# Recognition of an SMI1/KNR4 family protein by an antibody Fv

An aspartate in a loop of this Streptomyces SMI1/KNR4 family protein lies between both chains of an antibody Fv, meeting arginines from the heavy chain and an isoleucine from the light. Structures and binding effects throughout are evaluated in silico, and none is measured.

Target, possibly one domain of the protein: MNGDVELRKSVFGMPLPDYLVGSIKDHSWANLAHSPMIETVFGQAPLRAVFHSIPVMVGMTKWWREELDDELLRCYFGTPDERADPGYISRMKTVIIGNLGSDLPFALDYRESPVDPDVVFLGEVGSWRMIAGSVHDLMCALDPQRLQS

Starting Fv: VH: DVQLQESGPSLVKPSQTLSLTCSVTGDSISSGRNSWIRKFPGNRLEYMGFVRKNDEPDYNPSLKSRISITRDTSKNQYYLDLNSVTTEDTATYYCANRRRQYWGQGTLVTVSA VL: DIVLTQSPATLSVTPGNSVSLSCRASQSVYHNLHWYQQKSHESPRLLIKYVFIRASGIPSRFSGSGSGTDFTLSINSVETEDFGMYFCQQTYNIVLTFGGGTKLEIK

Structure prediction before any mutation:
Amino acid sequence: MNGDVELRKSVFGMPLPDYLVGSIKDHSWANLAHSPMIETVFGQAPLRAVFHSIPVMVGMTKWWREELDDELLRCYFGTPDERADPGYISRMKTVIIGNLGSDLPFALDYRESPVDPDVVFLGEVGSWRMIAGSVHDLMCALDPQRLQS
Amino acid sequence: DVQLQESGPSLVKPSQTLSLTCSVTGDSISSGRNSWIRKFPGNRLEYMGFVRKNDEPDYNPSLKSRISITRDTSKNQYYLDLNSVTTEDTATYYCANRRRQYWGQGTLVTVSA
Amino acid sequence: DIVLTQSPATLSVTPGNSVSLSCRASQSVYHNLHWYQQKSHESPRLLIKYVFIRASGIPSRFSGSGSGTDFTLSINSVETEDFGMYFCQQTYNIVLTFGGGTKLEIK
Repeated sequence: MNGDVELRKSVFGMPLPDYLVGSIKDHSWANLAHSPMIETVFGQAPLRAVFHSIPVMVGMTKWWREELDDELLRCYFGTPDERADPGYISRMKTVIIGNLGSDLPFALDYRESPVDPDVVFLGEVGSWRMIAGSVHDLMCALDPQRLQS
Repeated sequence: DVQLQESGPSLVKPSQTLSLTCSVTGDSISSGRNSWIRKFPGNRLEYMGFVRKNDEPDYNPSLKSRISITRDTSKNQYYLDLNSVTTEDTATYYCANRRRQYWGQGTLVTVSA
Repeated sequence: DIVLTQSPATLSVTPGNSVSLSCRASQSVYHNLHWYQQKSHESPRLLIKYVFIRASGIPSRFSGSGSGTDFTLSINSVETEDFGMYFCQQTYNIVLTFGGGTKLEIK
């Protein structure tokens, strides 16, 4: 039953891209956790990849926004870095959408656009990096047989 | 559809400031990251920089002492100022949108005494 | 800075034949590599983003491959409108860099 998925299209006022919602409904989003392309796209091998359901996105984003204290924030906020784009990320303009395991989250970053977020990843080096310009581009890179455009 | 158009002088004297305007239609520049890129006579492309939504700049380090990129979201325009130009700044200057899917037509700026 | 080295500098081809253009990065850029076409008197045009993904409106005869440091743009059955310059570009670092270009010209 997909009623809850169709009823929730935003997380804390940040609209989820329609392509993402559709891929969650047909289960293709969750199946990307098994993609052989993860290391190529993210720049490191997963320990246990999870591409979150919408309820988990809400829960993880709530924790991110409301329960992360200042000391833990440094571990998850990232660091400014002249080479990494964006380097660090907003507490309030972020939706956590997955994890590669061992505390390696990836997220939608709404700072530059309220409706067309970038996909960013916090890797082992502690800096957030843009890994795709949209969820569509991320999914096409992880599953090259996916319809492009 | 999105269109970008560069405007400004085609000739600038050495030591002066090169100033260009990018006018954007069909999309808003309020999201940030619209950029300037230039192509030198030998077909070498150089990324120059952009400003973020919060107006924080990200410039090519080779230019950061001389470059300023600003914007006016109410006019949907963004601007390039390049100070202290030399003949080596002669190039075709392009503006491009956030993901460089759309580029302006380019404007040739010649720096000559 | 990440240096992108394109080869060959010039590639002469008879229309109908297929070609491959090379781009090599001085360090891994993973999948953060894009290809642009620039014809005479035109602006650059995004062809391929993130190694594999054709930009909107790009014909299927264009395709990309590679990862890490070695990347290839392939044009299957070159058409007369394909002649011009081709540039690779990386977005792994915020200081974006372009390759030196490959000129595709008629043989």

The prefixes H: and L: mark the binder's heavy and light chains, and target residues have none. Numbering is sequential along each chain.

The loop aspartate is Asp85. With Glu112, Asp116 and Asp118, it forms an acidic patch facing the heavy chain. The light chain covers the strand from Arg129 to Ala132 and the helix bearing Asp137 and Cys140. Each step makes one substitution in the template, the best design so far.

## Step 1: L:Ile53Asp

L:Ile53, in CDR-L2, rests against Asp137 and Cys140. According to the prediction, aspartate here makes the binder far worse at holding the target, and the template is unchanged.

No reliable pose emerges. The helix probably calls for a closely fitting nonpolar partner, whereas aspartate offers less such surface and brings negative charge toward Asp137.

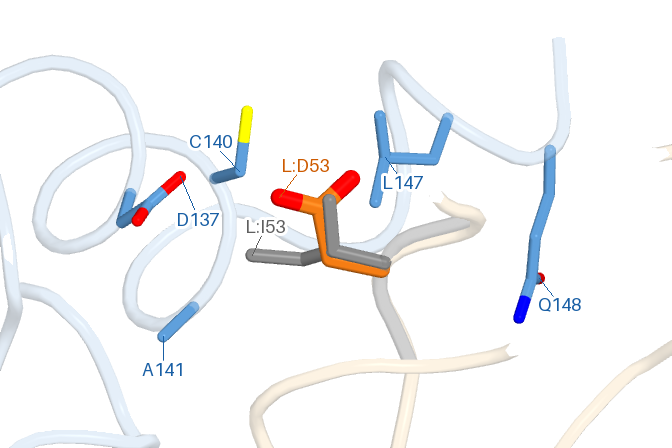
L:Ile53Asp near Asp137, Cys140 and Ala141, with the old side chain gray, the new one orange and target residues blue. Each close-up shows one of several predicted models, with close polar atoms joined by dashes; a bond that most other predictions lack is treated as absent in the text.

## Step 2: L:Lys49Arg

The framework residue L:Lys49 lies against Asp137 and forms a salt bridge with it. The computed verdict on arginine is much worsened binding, so lysine stays.

The variant cannot be placed with confidence. Since the charge is preserved, geometry is the likely difficulty: a broad, flat guanidinium group may not fit where a compact amine does.

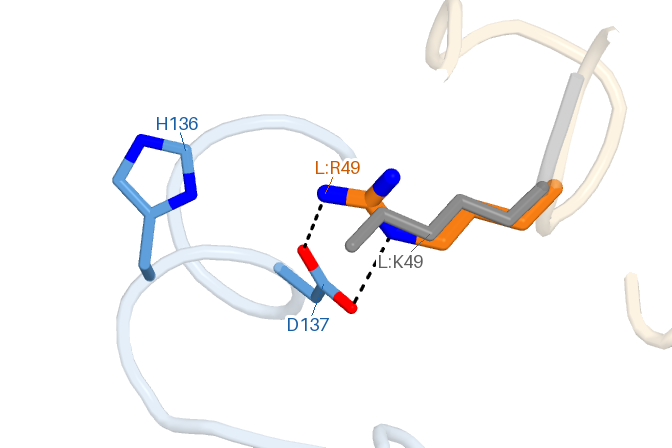
L:Lys49Arg near His136 and Asp137.

## Step 3: H:Arg100Lys

H:Arg100, in CDR-H3, has no persistent contact with the target. The change to lysine seems to help predicted binding, and the variant becomes the template.

Lysine makes no lasting contact either, but its neighbors change partners. H:Arg33 moves its salt bridge from Glu112 to Asp118, H:Arg98 switches from Asp118 to Asp85, and H:Arg99 gains a hydrogen bond to the Asp116 backbone. L:His31 stops packing against Ile131. The benefit is presumably indirect, with the slimmer side chain letting the arginines settle differently over the acidic patch.

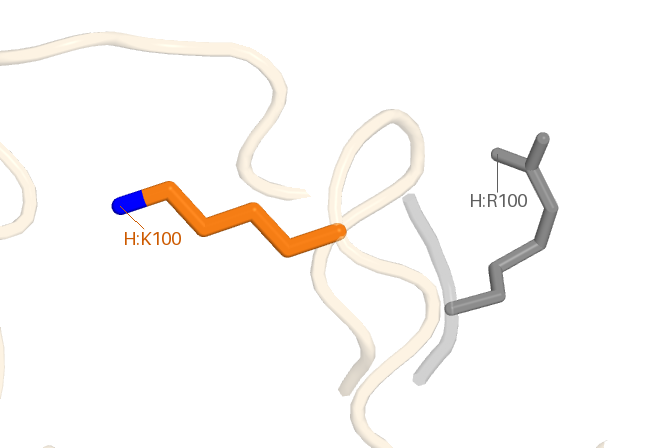
H:Arg100Lys, with the old binder superposed on the new pose and no target residue near enough to draw.

## Step 4: H:Ser31Tyr

H:Ser31, in CDR-H1, only grazes Glu112. The model says that tyrosine leaves the interface about as strong as before, and serine is retained.

The ring lies against Glu112 and Pro114. Elsewhere, the salt bridge from H:Arg33 to Asp118 disappears, as does the packing of H:Lys53 on Glu112 and of L:Ile53 on Ala141. The gains and losses plausibly cancel.

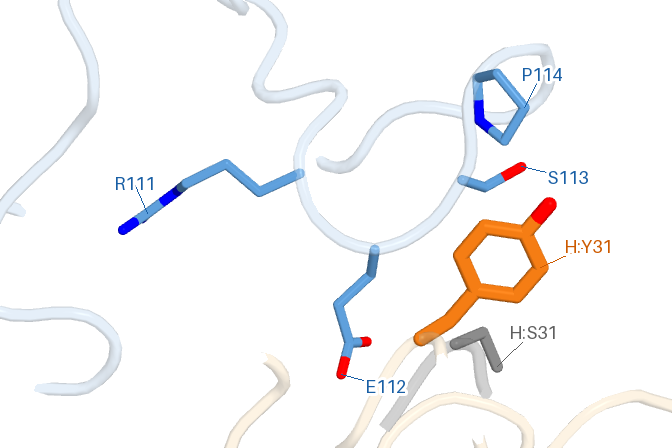
H:Ser31Tyr near Glu112 and Pro114.

## Step 5: L:Asn32Asp

L:Asn32, in CDR-L1, makes only glancing contact with Met130. If it were replaced by aspartate, predicted binding would be severely compromised, so the template stands.

There is no dependable pose, and so slight a contact does not explain the loss. The neutral amide may help organize the binder's loops, a role that a carboxylate of similar shape but without hydrogen-bond donors could fail to fill.

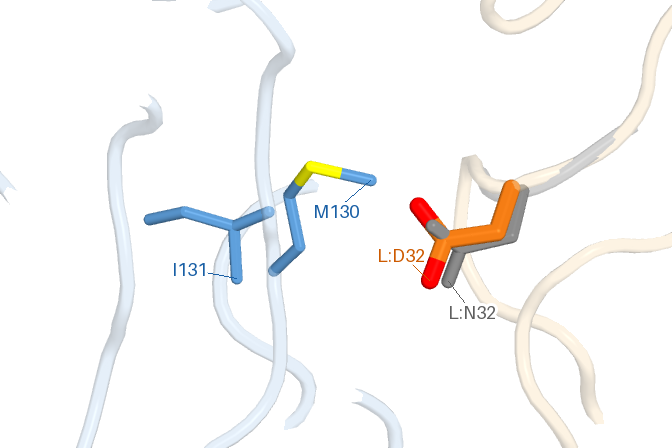
L:Asn32Asp near Met130 and Ile131, with the variant superposed on the template's pose.

## Step 6: L:Tyr50Glu

L:Tyr50, in CDR-L2, packs against Ala132 and Asp137 and hydrogen-bonds to the Gly133 backbone. The prediction is that glutamate makes the binder much poorer at holding the target, and tyrosine is kept.

The complex has no well-defined arrangement. Tyrosine combines a flat packing surface with a hydroxyl donor; glutamate supplies neither and would probably be repelled by Asp137.

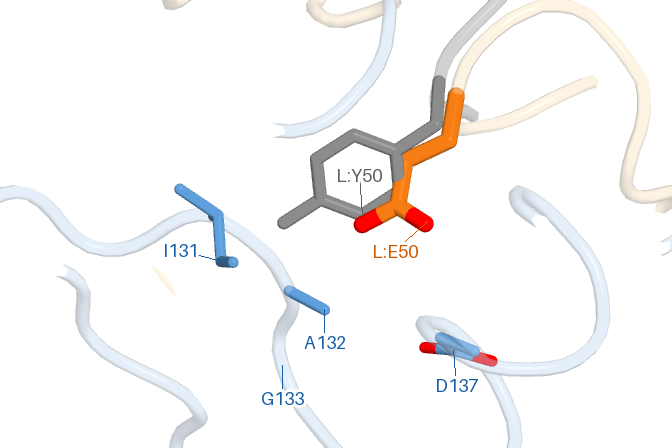
L:Tyr50Glu near Ala132, Gly133 and Asp137.

## Step 7: H:Arg99Tyr

H:Arg99, in CDR-H3, forms salt bridges with Asp116 and Asp118, packs against the latter, and hydrogen-bonds to the backbone of Asp116 and Gly133. With tyrosine, the modelled verdict is worsened binding, and the substitution is dropped.

The ring rests on Met130 and keeps none of the polar interactions. Nonpolar contact apparently cannot repay the loss of a cation that engages carboxylates and backbone carbonyls together.

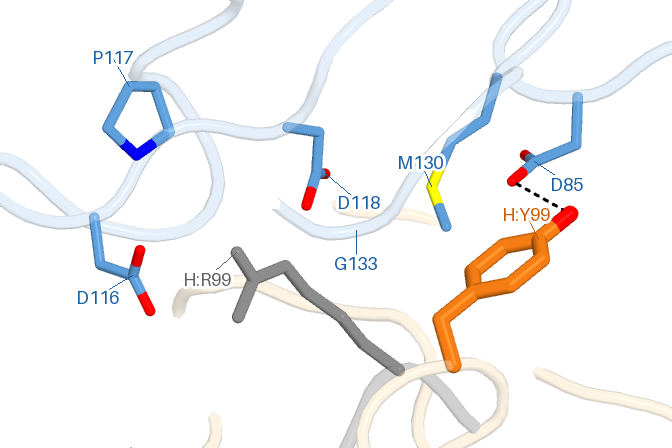
H:Arg99Tyr near Asp116, Asp118, Met130 and Gly133.

## Step 8: L:Ile94Met

L:Ile94, in CDR-L3, lies along Glu82, Arg83 and Asp85, and its backbone hydrogen-bonds to that of Arg83. The change to methionine appears to hurt predicted binding greatly, so isoleucine remains.

Methionine still touches Glu82 and Asp85, but both the packing and the hydrogen bond with Arg83 are gone. Beta-branched isoleucine may hold the backbone in a pairing conformation that flexible methionine does not maintain.

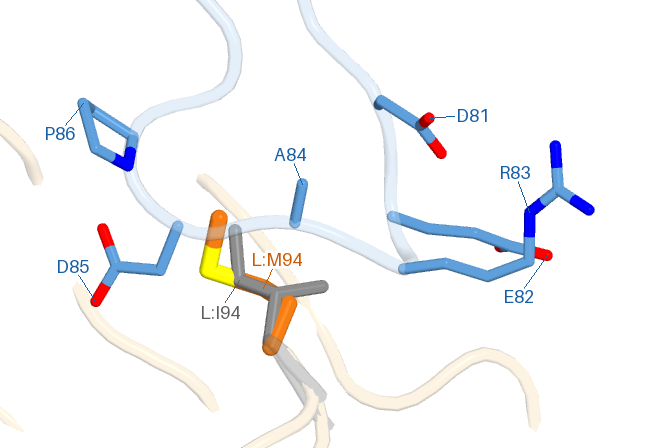
L:Ile94Met beside the target loop from Asp81 to Pro86.

## Step 9: H:Glu56Leu

H:Glu56, in CDR-H2, just brushes Tyr88. In the model, leucine weakens the interface, and it is not carried forward.

Leucine finds no stable partner, and H:Lys53 loses its packing against Glu112. A small shift of CDR-H2 is possible, although the contacts leave the cause uncertain.

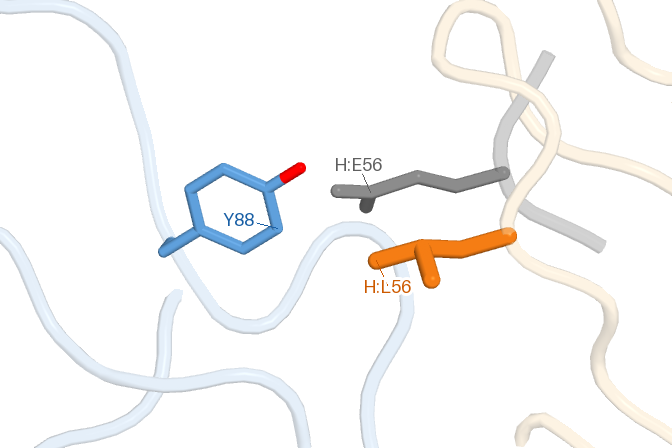
H:Glu56Leu near Tyr88.

## Step 10: L:Asn32Gly

This substitution removes the side chain of L:Asn32, which lightly touches Met130. With glycine here, binding would be expected to suffer badly, and asparagine again stays.

No convincing pose is found. Because glycine is uncharged, added charge cannot account for both results at this position. The amide itself probably matters, perhaps by supporting the loop's shape.

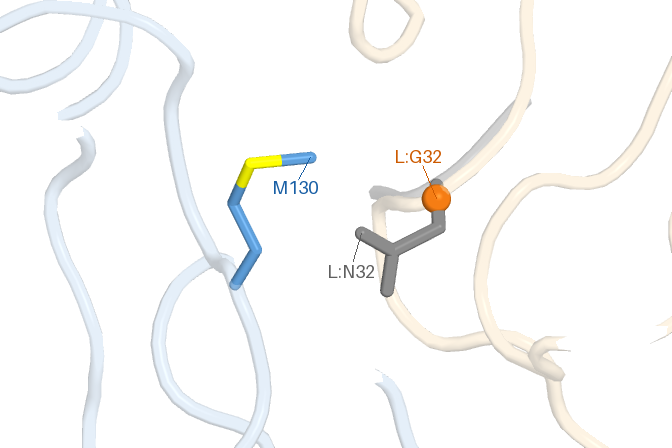
L:Asn32Gly near Met130.

## Step 11: L:Ile53Trp

In the current template, L:Ile53 contacts Asp137, Cys140 and Ala141. Tryptophan is predicted to leave the binder far less able to hold the target, and it is set aside.

The binding mode is unresolved. The indole is largely nonpolar but probably too bulky for the space against the helix, suggesting that shape matters as well as hydrophobicity.

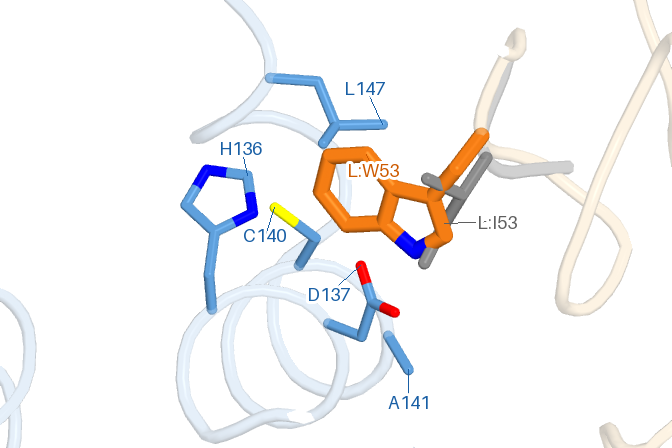
L:Ile53Trp near Asp137, Cys140 and Ala141, with the variant superposed on the template's pose.

## Step 12: H:Arg33Leu

H:Arg33, in CDR-H1, forms salt bridges with Asp85 and Asp118 and leans on Glu112. The computed verdict for leucine is sharply worsened binding, and the template keeps arginine.

No trustworthy pose results. Leucine has neither the reach nor the charge to link the aspartates, and probably leaves them poorly compensated in the interface.

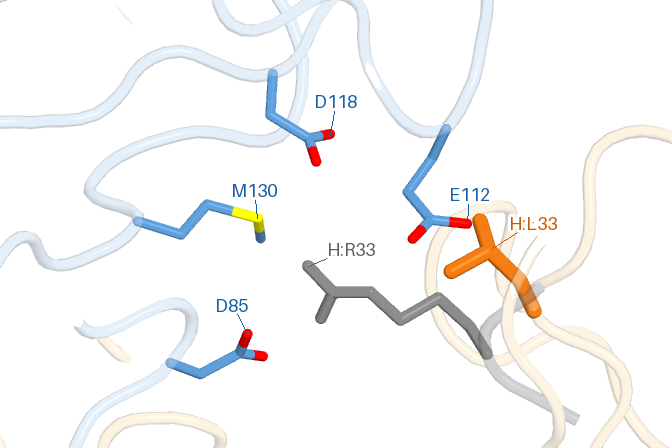
H:Arg33Leu near Asp85, Glu112 and Asp118.

## Step 13: H:Lys53Ala

H:Lys53, in CDR-H2, packs against Glu112 and sits close to the like charge of the target's Lys93. The change to alanine seems to help modelled binding, and this variant becomes the template.

Alanine keeps the packing, and its backbone hydrogen-bonds to Glu112, restoring an interaction present in the starting design. The lysine had no salt bridge to lose, so shortening it probably relieves repulsion from Lys93 at little cost.

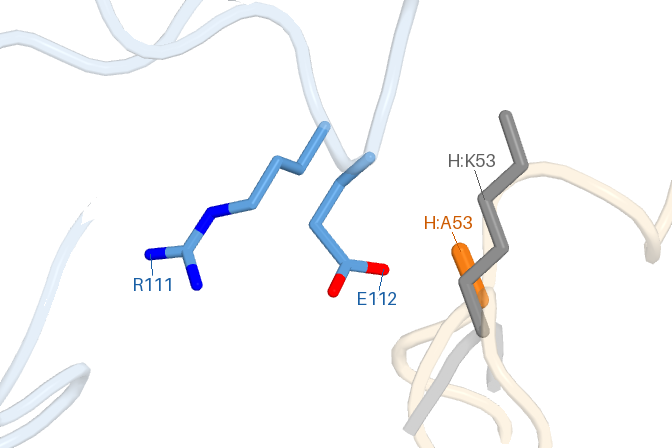
H:Lys53Ala near Arg111 and Glu112.

## Step 14: L:Ile53Val

L:Ile53 now touches Asp137, Cys140, Ala141 and Leu147. The model indicates that valine greatly weakens the interface, so isoleucine is retained.

Only the contact with Cys140 survives. Valine is also nonpolar and beta-branched, but being a carbon shorter it apparently cannot span the patch. With aspartate and tryptophan, it points to a narrow requirement for size and character.

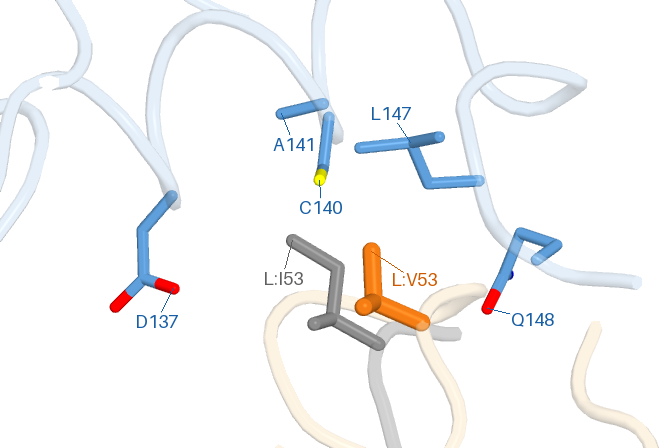
L:Ile53Val near Asp137, Cys140, Ala141 and Leu147.

## The resulting design

The best design carries H:Lys53Ala/H:Arg100Lys and the original light chain. Its predicted binding is far better than that of the start, although confidence in the modelled interface is only moderate.

Final Fv: VH: DVQLQESGPSLVKPSQTLSLTCSVTGDSISSGRNSWIRKFPGNRLEYMGFVRANDEPDYNPSLKSRISITRDTSKNQYYLDLNSVTTEDTATYYCANRRKQYWGQGTLVTVSA VL: DIVLTQSPATLSVTPGNSVSLSCRASQSVYHNLHWYQQKSHESPRLLIKYVFIRASGIPSRFSGSGSGTDFTLSINSVETEDFGMYFCQQTYNIVLTFGGGTKLEIK

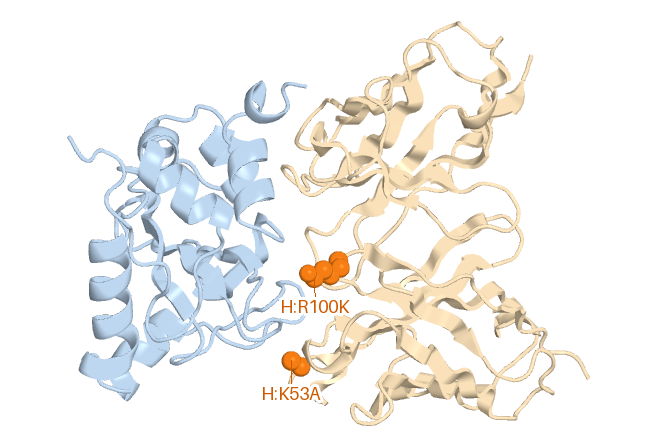
The final complex, with the target pale blue, the binder pale orange and the side chains that differ from the start as orange spheres.

## What the target wants from a binder

The predictions favor arginines at H:33 and H:99, reaching Asp85, Asp116 and Asp118. H:Arg52 and H:Arg98 also pair with Asp85, though neither is varied here. Positive charge is best kept away from Lys93, where alanine is preferred at H:53. At H:100, which has no steady contact, lysine is favored over arginine.

On the light chain, the predictions favor exact fit: lysine at L:49 for Asp137, tyrosine at L:50 for Ala132 and the Gly133 backbone, isoleucine at L:53 for the patch around Cys140, and isoleucine at L:94 along the Arg83 loop. L:Asn32 and H:Glu56 are worth keeping despite their marginal contacts, while an aromatic ring at H:31 brings no clear gain.

The choices to avoid are acidic side chains facing Asp137, uncharged replacements for the arginines over the acidic patch, and even conservative changes of shape at L:49, L:53 and L:94.